A histidine on a helix stands out among the valines, lysines and polar residues of this binding site. The target is a GNAT family acetyltransferase from the Bacteroidota/Chlorobiota group, and the binder is a 126-residue nanobody.

Target sequence: MFEISTDKNKLDVSVIHQFLSQTYWAKGRTVAQVQTTINSCLCFGVYLNNEQIGFARVATDYAVFAYIMDVFILPEYRGKGYSKKLMEAVTTHKTLQECKVWMLKTKDAHGLYKQFGFTDLSHPEKLMEKLL

Starting binder: EVQLVESGGGLVQPGGSLRLSCAASGRKLSTSSNAWYRQAPGKGRELVAGINRYGNTVYADSVKGRFTISRDNAKNTLYLQMNSLRPEDTAVYYCVAFGYRSGDSGGGSGILYAYWGQGTLVTVSS

The two are predicted to dock like this:
Amino acid sequence: MFEISTDKNKLDVSVIHQFLSQTYWAKGRTVAQVQTTINSCLCFGVYLNNEQIGFARVATDYAVFAYIMDVFILPEYRGKGYSKKLMEAVTTHKTLQECKVWMLKTKDAHGLYKQFGFTDLSHPEKLMEKLL
Amino acid sequence: EVQLVESGGGLVQPGGSLRLSCAASGRKLSTSSNAWYRQAPGKGRELVAGINRYGNTVYADSVKGRFTISRDNAKNTLYLQMNSLRPEDTAVYYCVAFGYRSGDSGGGSGILYAYWGQGTLVTVSS
């Protein structure tokens, strides 16, 4: 039984923490940091037979801006269309439909995100970052 | 008030076994995910094993095949059976219950909390 849910009480924090702490973008993330990010975002859990197999979180004001982060499907469940179903759930979620600006960062999944209308920055000269 | 009380730690020789218990009060463990974390001297807290509210489990690679997490819902108690213990398993072991408290956020979502026990020391030494 496959399900995508934004019910935070269903989240398996241990699975999320174990996976994220080993990724290139979140290496060393603590369980406390995982809790903080979950509590500050709209979170999507991906479930197969009551086992959490994937995750995404959206930092958003629900009115203008949505920033998609920490997207994953566990390796043993990849290649089955679950990432696409997750992106469908995220981009069509009722609470996000007022958002006009959607952003994300990706190292190597550009093809997936282009299917949902994401492109390279139209105006990169207008964006600045402070890396600490 | 939520309380988690660990027991079962102690000194054991390499190859030995221990069973850790975590008695919970103020919250039913079966309503959320629970875990054992450990902290070795000079290191951060790391996941050892987790169990979700449906009984599905996850293990750190370093303990797979040697440790078993389980939960007795009737006794409201979480267990960690540790077999084939090694010196690198020496750590303070913490019981963790992840819980949800409704009504605190403006988005209709509650707040996810982690409740930690005080820890029990496991020393594996010859």

All structures and binding effects here are inferred by computation, not observed. Numbering runs sequentially along each chain, without an antibody scheme. Each candidate makes substitutions in the incumbent, the best binder so far.

Problem: Which direction does predicted affinity move with N52Y+Y54H?

Solution: Sharply downward. In the incumbent's CDR2, Asn52 hydrogen-bonds to the backbone of target Asn50, and Tyr54 rests against the same residue. The candidate has no reliable bound structure. Tyrosine may be too bulky at 52, but either substitution could be responsible.

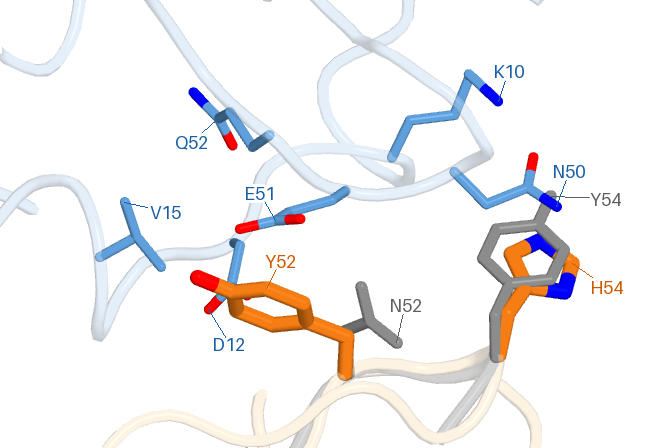
N52Y+Y54H overlaid on the earlier pose, with old side chains gray, new ones orange, and target Lys10, Asp12, Val15, Asn50, Glu51 and Gln52 blue. These views use one predicted model apiece and draw its polar contacts as dashes; the text follows the consensus of the predictions, so the two can differ.

Problem: Could you tell me whether I111R loses or gains predicted affinity?

Solution: It loses a great deal. Ile111, in CDR3, only grazes target Asn39, and the arginine candidate cannot be placed with confidence. So faint a contact does not explain the loss.

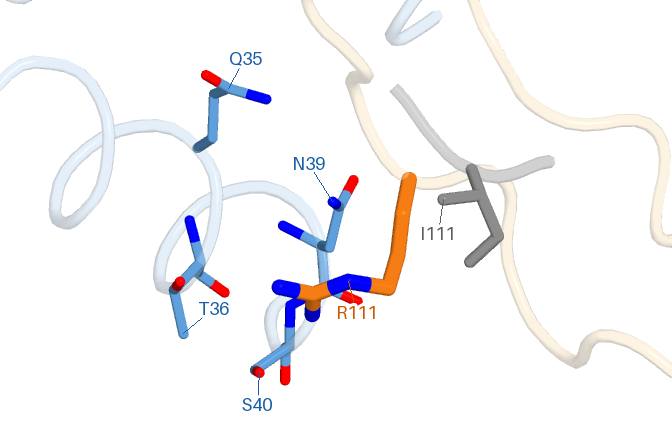
I111R overlaid on the earlier pose, near target Gln35, Thr36, Asn39 and Ser40.

Problem: Does L112F+A114I favour modelled binding or disfavour it?

Solution: Neither, it seems. In CDR3, Phe112 keeps leucine's packing against target Val13 and Ile38 and its backbone hydrogen bond to Asn39, adding another to Gln35. Binder Ile114 presses on target Val31 and Gln35, where alanine only skimmed Gln35. The extra contact brings no clear benefit, and the incumbent stays.

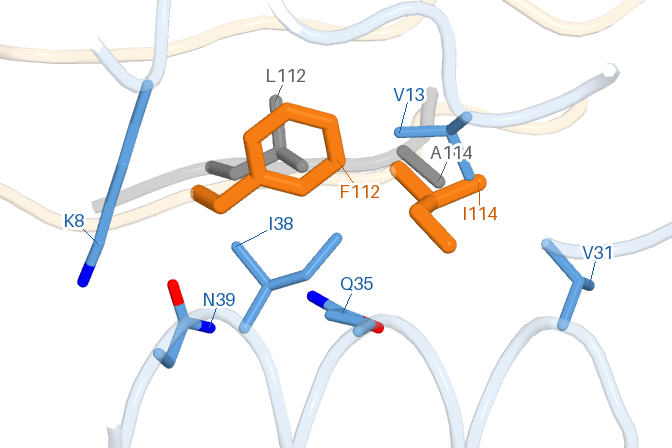
L112F+A114I with target Lys8, Val13, Val31, Gln35, Ile38 and Asn39.

Problem: Which way does computed affinity move with Y100K+I111R?

Solution: Upward, making this the incumbent. In CDR3, Lys100 retains tyrosine's contact with target Asn9 and adds a backbone hydrogen bond to it, while Arg111 settles against target Asn39. Binder Ser33 also gains a hydrogen bond to the backbone of target Leu11. Since I111R alone fares badly, its effect appears to depend on position 100.

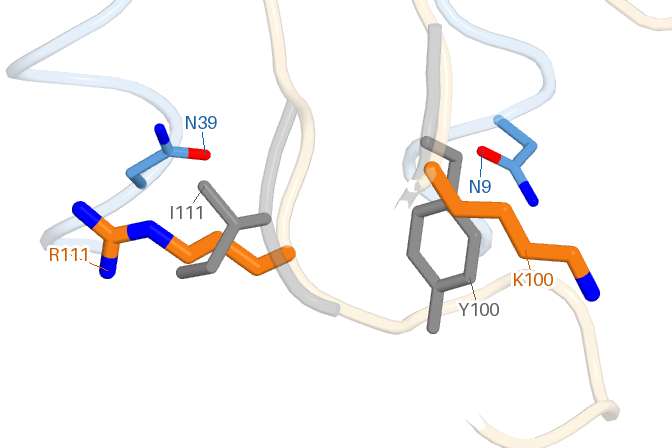
Y100K+I111R with target Asn9 and Asn39.

Problem: Is L112F expected to lose or gain affinity relative to the incumbent?

Solution: It is expected to lose heavily. Binder Leu112 lies against target Ile38, its backbone bonded to Gln35 and Asn39. With phenylalanine, no dependable pose emerges. The ring is tolerated alongside A114I in the starting binder, so size alone is an unlikely explanation.

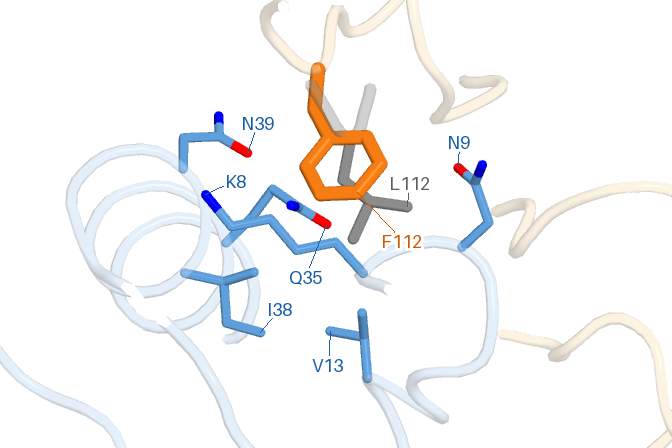
L112F with target Lys8, Asn9, Val13, Gln35, Ile38 and Asn39.

Problem: Does L112F+Y113R favour or disfavour predicted binding?

Solution: Neither, apparently, so the incumbent remains. Binder Phe112 reaches beyond target Ile38 to Lys8, Val13 and Gln35, keeping the backbone bond to Asn39 but not to Gln35. Binder Ala114 gains contact with target Gln35, which Arg113, like the tyrosine before it, merely brushes. Y113R seems to offset the cost of L112F, though its contacts do not show how.

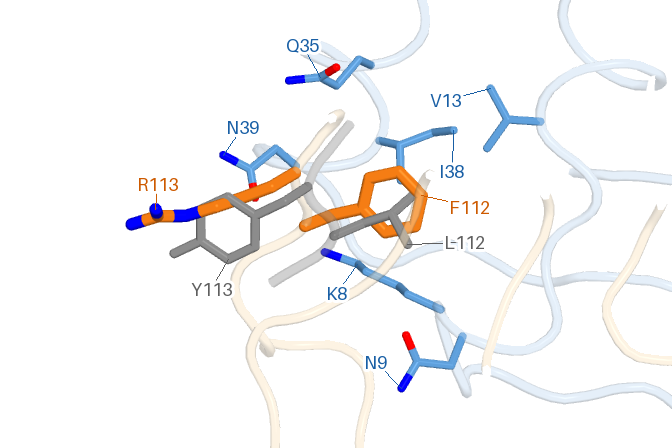
L112F+Y113R with target Lys8, Asn9, Val13, Gln35, Ile38 and Asn39.

Problem: Where does modelled affinity go with R111P+L112F?

Solution: Far downward. The incumbent's Arg111 and Leu112 both engage target Asn39, whereas the candidate's placement is uncertain. Proline may constrain the loop, but L112F alone also fares badly, so proline cannot be singled out.

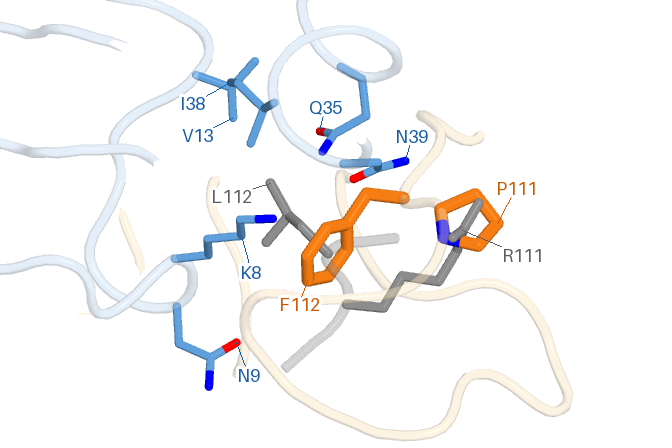
R111P+L112F with target Lys8, Asn9, Val13, Gln35, Ile38 and Asn39.

Problem: Would you say that V58T loses or gains computed affinity?

Solution: It gains, and becomes the incumbent. Val58, in CDR2, leans on target Val15; threonine lightly touches Asp12, Ser14, Val15 and Gln18. Its similar size and added hydroxyl may suit this mostly polar patch. Elsewhere, binder Ser33 gains a hydrogen bond to the backbone of target Val13, and binder Asn52 and Arg53 gain packing against target Asp12 and Lys10, respectively.

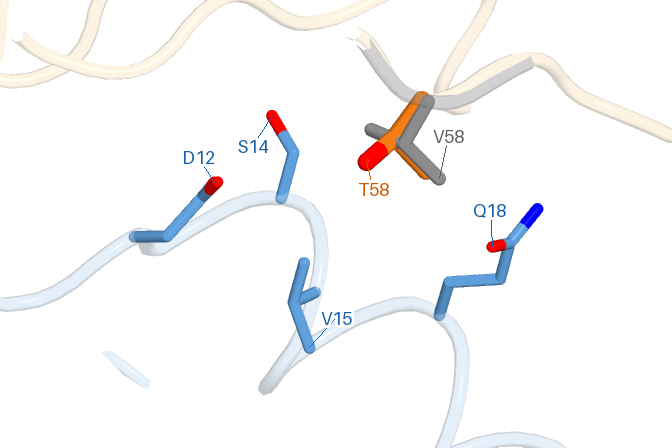
V58T with target Asp12, Ser14, Val15 and Gln18.

Problem: Is T31I+L112F predicted to favour binding or disfavour it?

Solution: To favour it, and both substitutions are carried forward. Binder Phe112 keeps leucine's packing on target Lys8 and Ile38 and its backbone bonds to Gln35 and Asn39, while also covering Val13 and Asn39. In CDR1, position 31 hardly reaches target Asn9 before or after.

Binder Arg53 takes over from Lys100 in a salt bridge with target Asp7, and binder Thr58 meets target Ser14. Binder Lys100 loses its packing on target Asn9, and binder Gly110 its backbone bond to target Lys8. The ring's broader coverage may help in this setting, but the credit belongs to the pair.

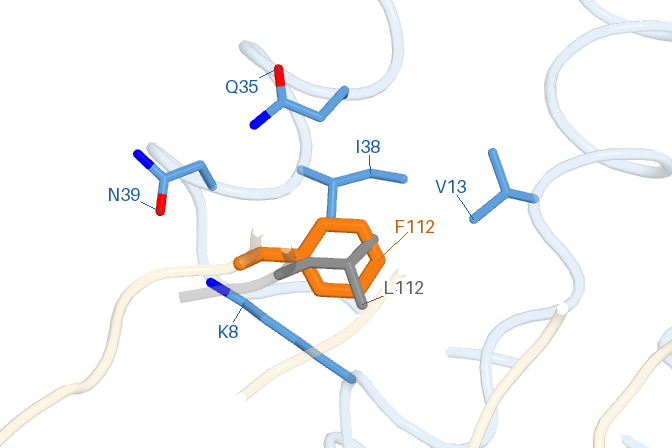
L112F with target Lys8, Val13, Gln35, Ile38 and Asn39.

Problem: In which direction does R53S+T58M shift expected affinity?

Solution: Downward. Binder Ser53 gives up arginine's salt bridge with target Asp7 and only skims Asn9 and Lys10. Binder Met58 extends from target Ser14 to Gln18, but neighbouring Tyr59 loses its backbone bond to that glutamine. These losses plausibly outweigh a new hydrogen bond from binder Tyr54 to target Glu3.

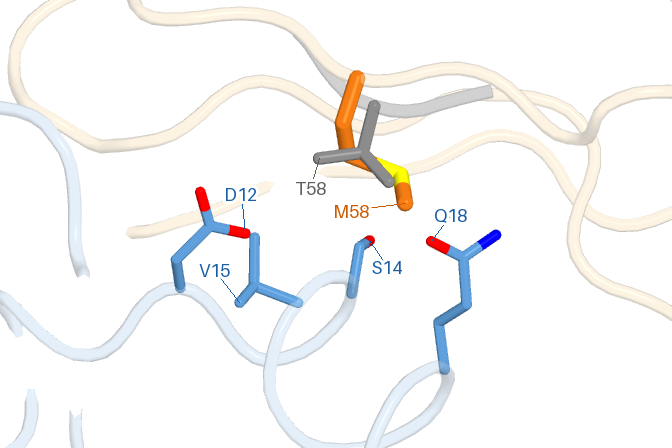
T58M with target Asp12, Ser14, Val15 and Gln18.

Problem: Please tell me, does I31Y+Y59T lose or gain predicted affinity?

Solution: Neither gain nor loss, and the incumbent stands. Binder position 31 stays at the fringe of target Asn9. In CDR2, Thr59 lacks tyrosine's backbone hydrogen bond to target Gln18, which suggests that this bond is dispensable.

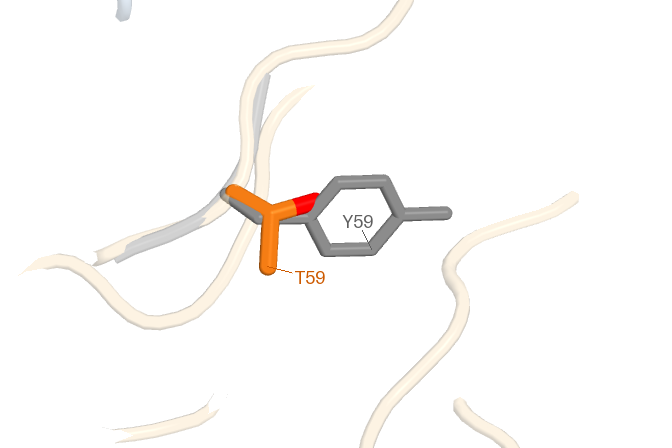
Y59T, with no target residue near enough to draw.

Problem: Does S33F+N34Y favour computed binding or disfavour it?

Solution: It strongly disfavours it. In CDR1, Ser33 hydrogen-bonds to the backbone of target Leu11 and Val13, while Asn34 grazes target Ser14. The candidate finds no convincing pose. Losing the serine hydroxyl, crowding the interface with aromatic rings, or both could account for this.

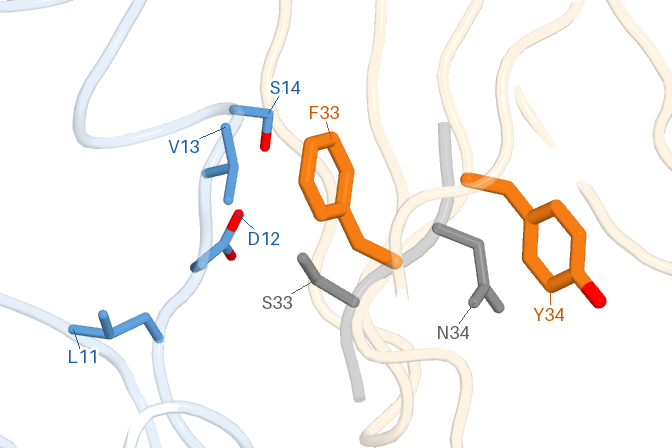
S33F+N34Y with target Leu11, Asp12, Val13 and Ser14.

Problem: Which way does predicted affinity go with S33A+G50S?

Solution: Steeply downward. Binder Ala33 touches target Asp12 but cannot make serine's bonds to the target backbone. In CDR2, Ser50 makes only glancing contact, as glycine did. Binder Tyr37 gains a hydrogen bond to target Ser14, while binder Thr58 loses its packing there and Tyr59 its bond to target Gln18. The Ser33 hydroxyl looks important, although it is never removed on its own.

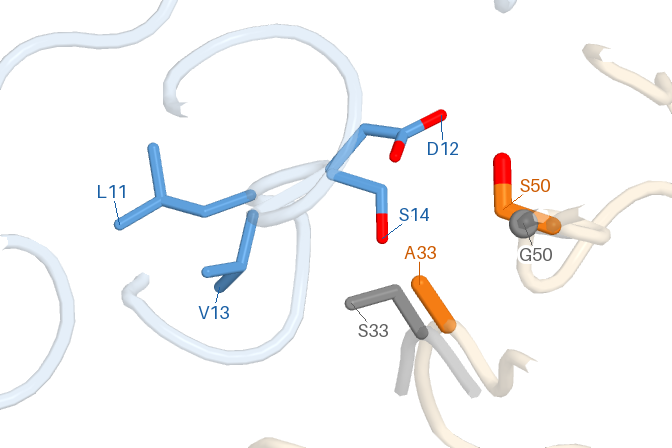
S33A+G50S with target Leu11, Asp12, Val13 and Ser14.

Problem: Can you tell whether K100L loses or gains modelled affinity?

Solution: It does neither, so lysine stays. Binder Leu100 preserves the backbone hydrogen bond to target Asn9 and adds packing against Lys8 and Asn9. A backbone bond needs no particular side chain, which may be why the charge can be spared.

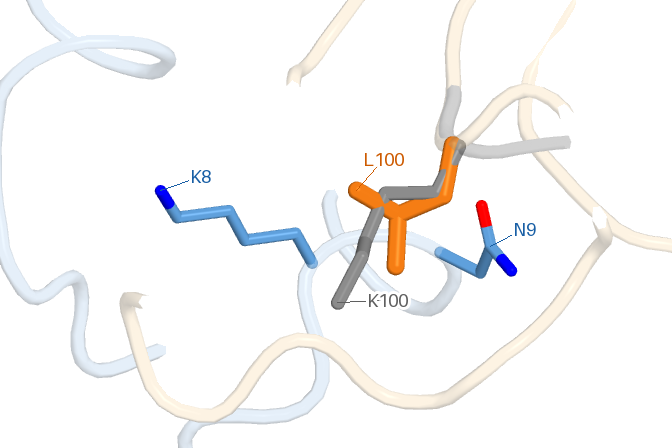
K100L with target Lys8 and Asn9.

Problem: Is F112Q expected to favour or disfavour binding?

Solution: To disfavour it greatly. Binder Gln112 hydrogen-bonds to target Gln35 and the Lys8 backbone, and keeps its own backbone bond to Asn39, but the ring's packing disappears. Binder Ser32, Ser33 and Arg53 lose their respective links to target Asn9, Val13 and Asp7, while binder Leu47 and Phe98 gain contact with target Gln18 and Gln35. Polar bonds appear a poor exchange for covering hydrophobic target Val13 and Ile38.

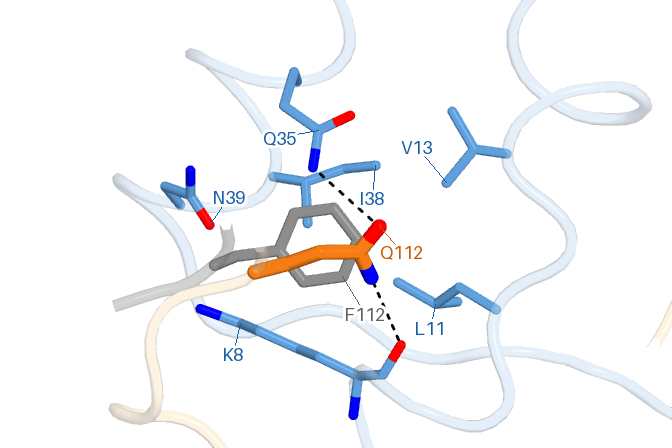
F112Q with target Lys8, Leu11, Val13, Gln35, Ile38 and Asn39.

Problem: Where does G50H+N52H take computed affinity?

Solution: A long way down. Binder Gly50 sits near target Ser14, and binder Asn52 rests on target Asp12 while bonding to the backbone of target Asn50. With the histidines, the complex cannot be modelled reliably. This part of CDR2 may lack room for rings, consistent with N52Y+Y54H.

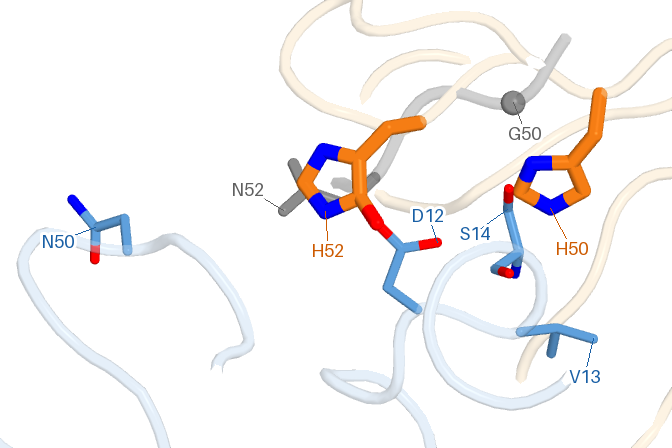
G50H+N52H with target Asp12, Val13, Ser14 and Asn50.

Problem: Could you say whether Y54F+Y113F loses or gains predicted affinity?

Solution: It stays about level, and the incumbent is kept. Binder Phe54 trades tyrosine's hydrogen bond to target Lys10 for packing and still meets target Asn50. Binder position 113 remains barely in reach of target Gln35. Binder Asn52 gains a hydrogen bond to target Asp12, while binder Ser33 loses its bond to target Leu11. Neither tyrosine hydroxyl seems essential.

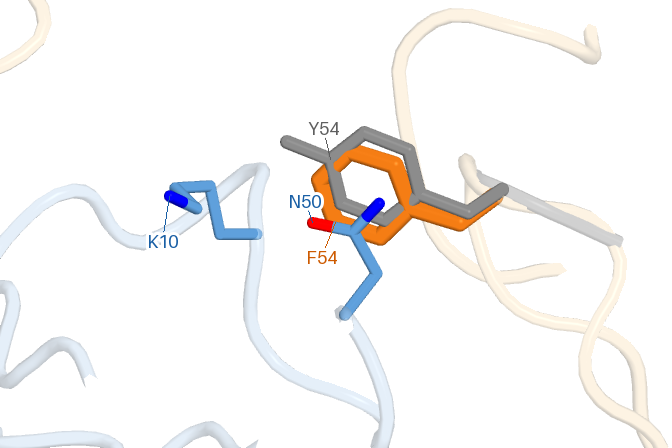
Y54F with target Lys10 and Asn50.

The best design overall carries T31I+V58T+Y100K+I111R+L112F. It is predicted to bind far better than the starting binder, with a confidently modelled interface.

Final binder: EVQLVESGGGLVQPGGSLRLSCAASGRKLSISSNAWYRQAPGKGRELVAGINRYGNTTYADSVKGRFTISRDNAKNTLYLQMNSLRPEDTAVYYCVAFGKRSGDSGGGSGRFYAYWGQGTLVTVSS

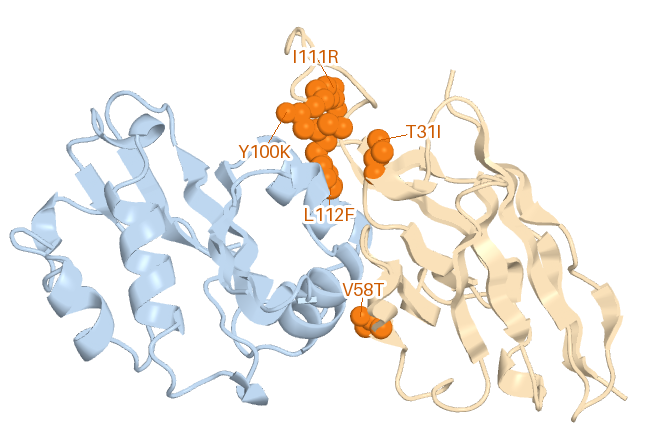
The whole final complex, with the target pale blue, the binder pale orange, and side chains that differ from the start as orange spheres.

The predictions favour a hydrophobic side chain at binder position 112, covering target Val13 and Ile38 while its backbone bonds to Gln35 and Asn39. Phenylalanine serves in some sequences but not others, as does arginine at 111, so both need judging in context. Binder Tyr37, Phe98 and Trp116 gather around target Val31, with Tyr37 also bonding to target His17, although no candidate varies them.

In CDR1 and CDR2, the predictions favour small polar residues: Ser33 and Asn52 to bond with the target backbone, and Thr58 beside target Ser14. Binder Arg53 supplies a positive partner for target Asp7. Of these, only Thr58 is supported by a lone substitution. Binder positions 31, 54, 59, 100, 113 and 114 each tolerate some change.

The modelled results argue against glutamine at 112, and against combinations that remove the Ser33 hydroxyl, give up the Arg53 salt bridge, or put rings at positions 33, 34, 50 and 52.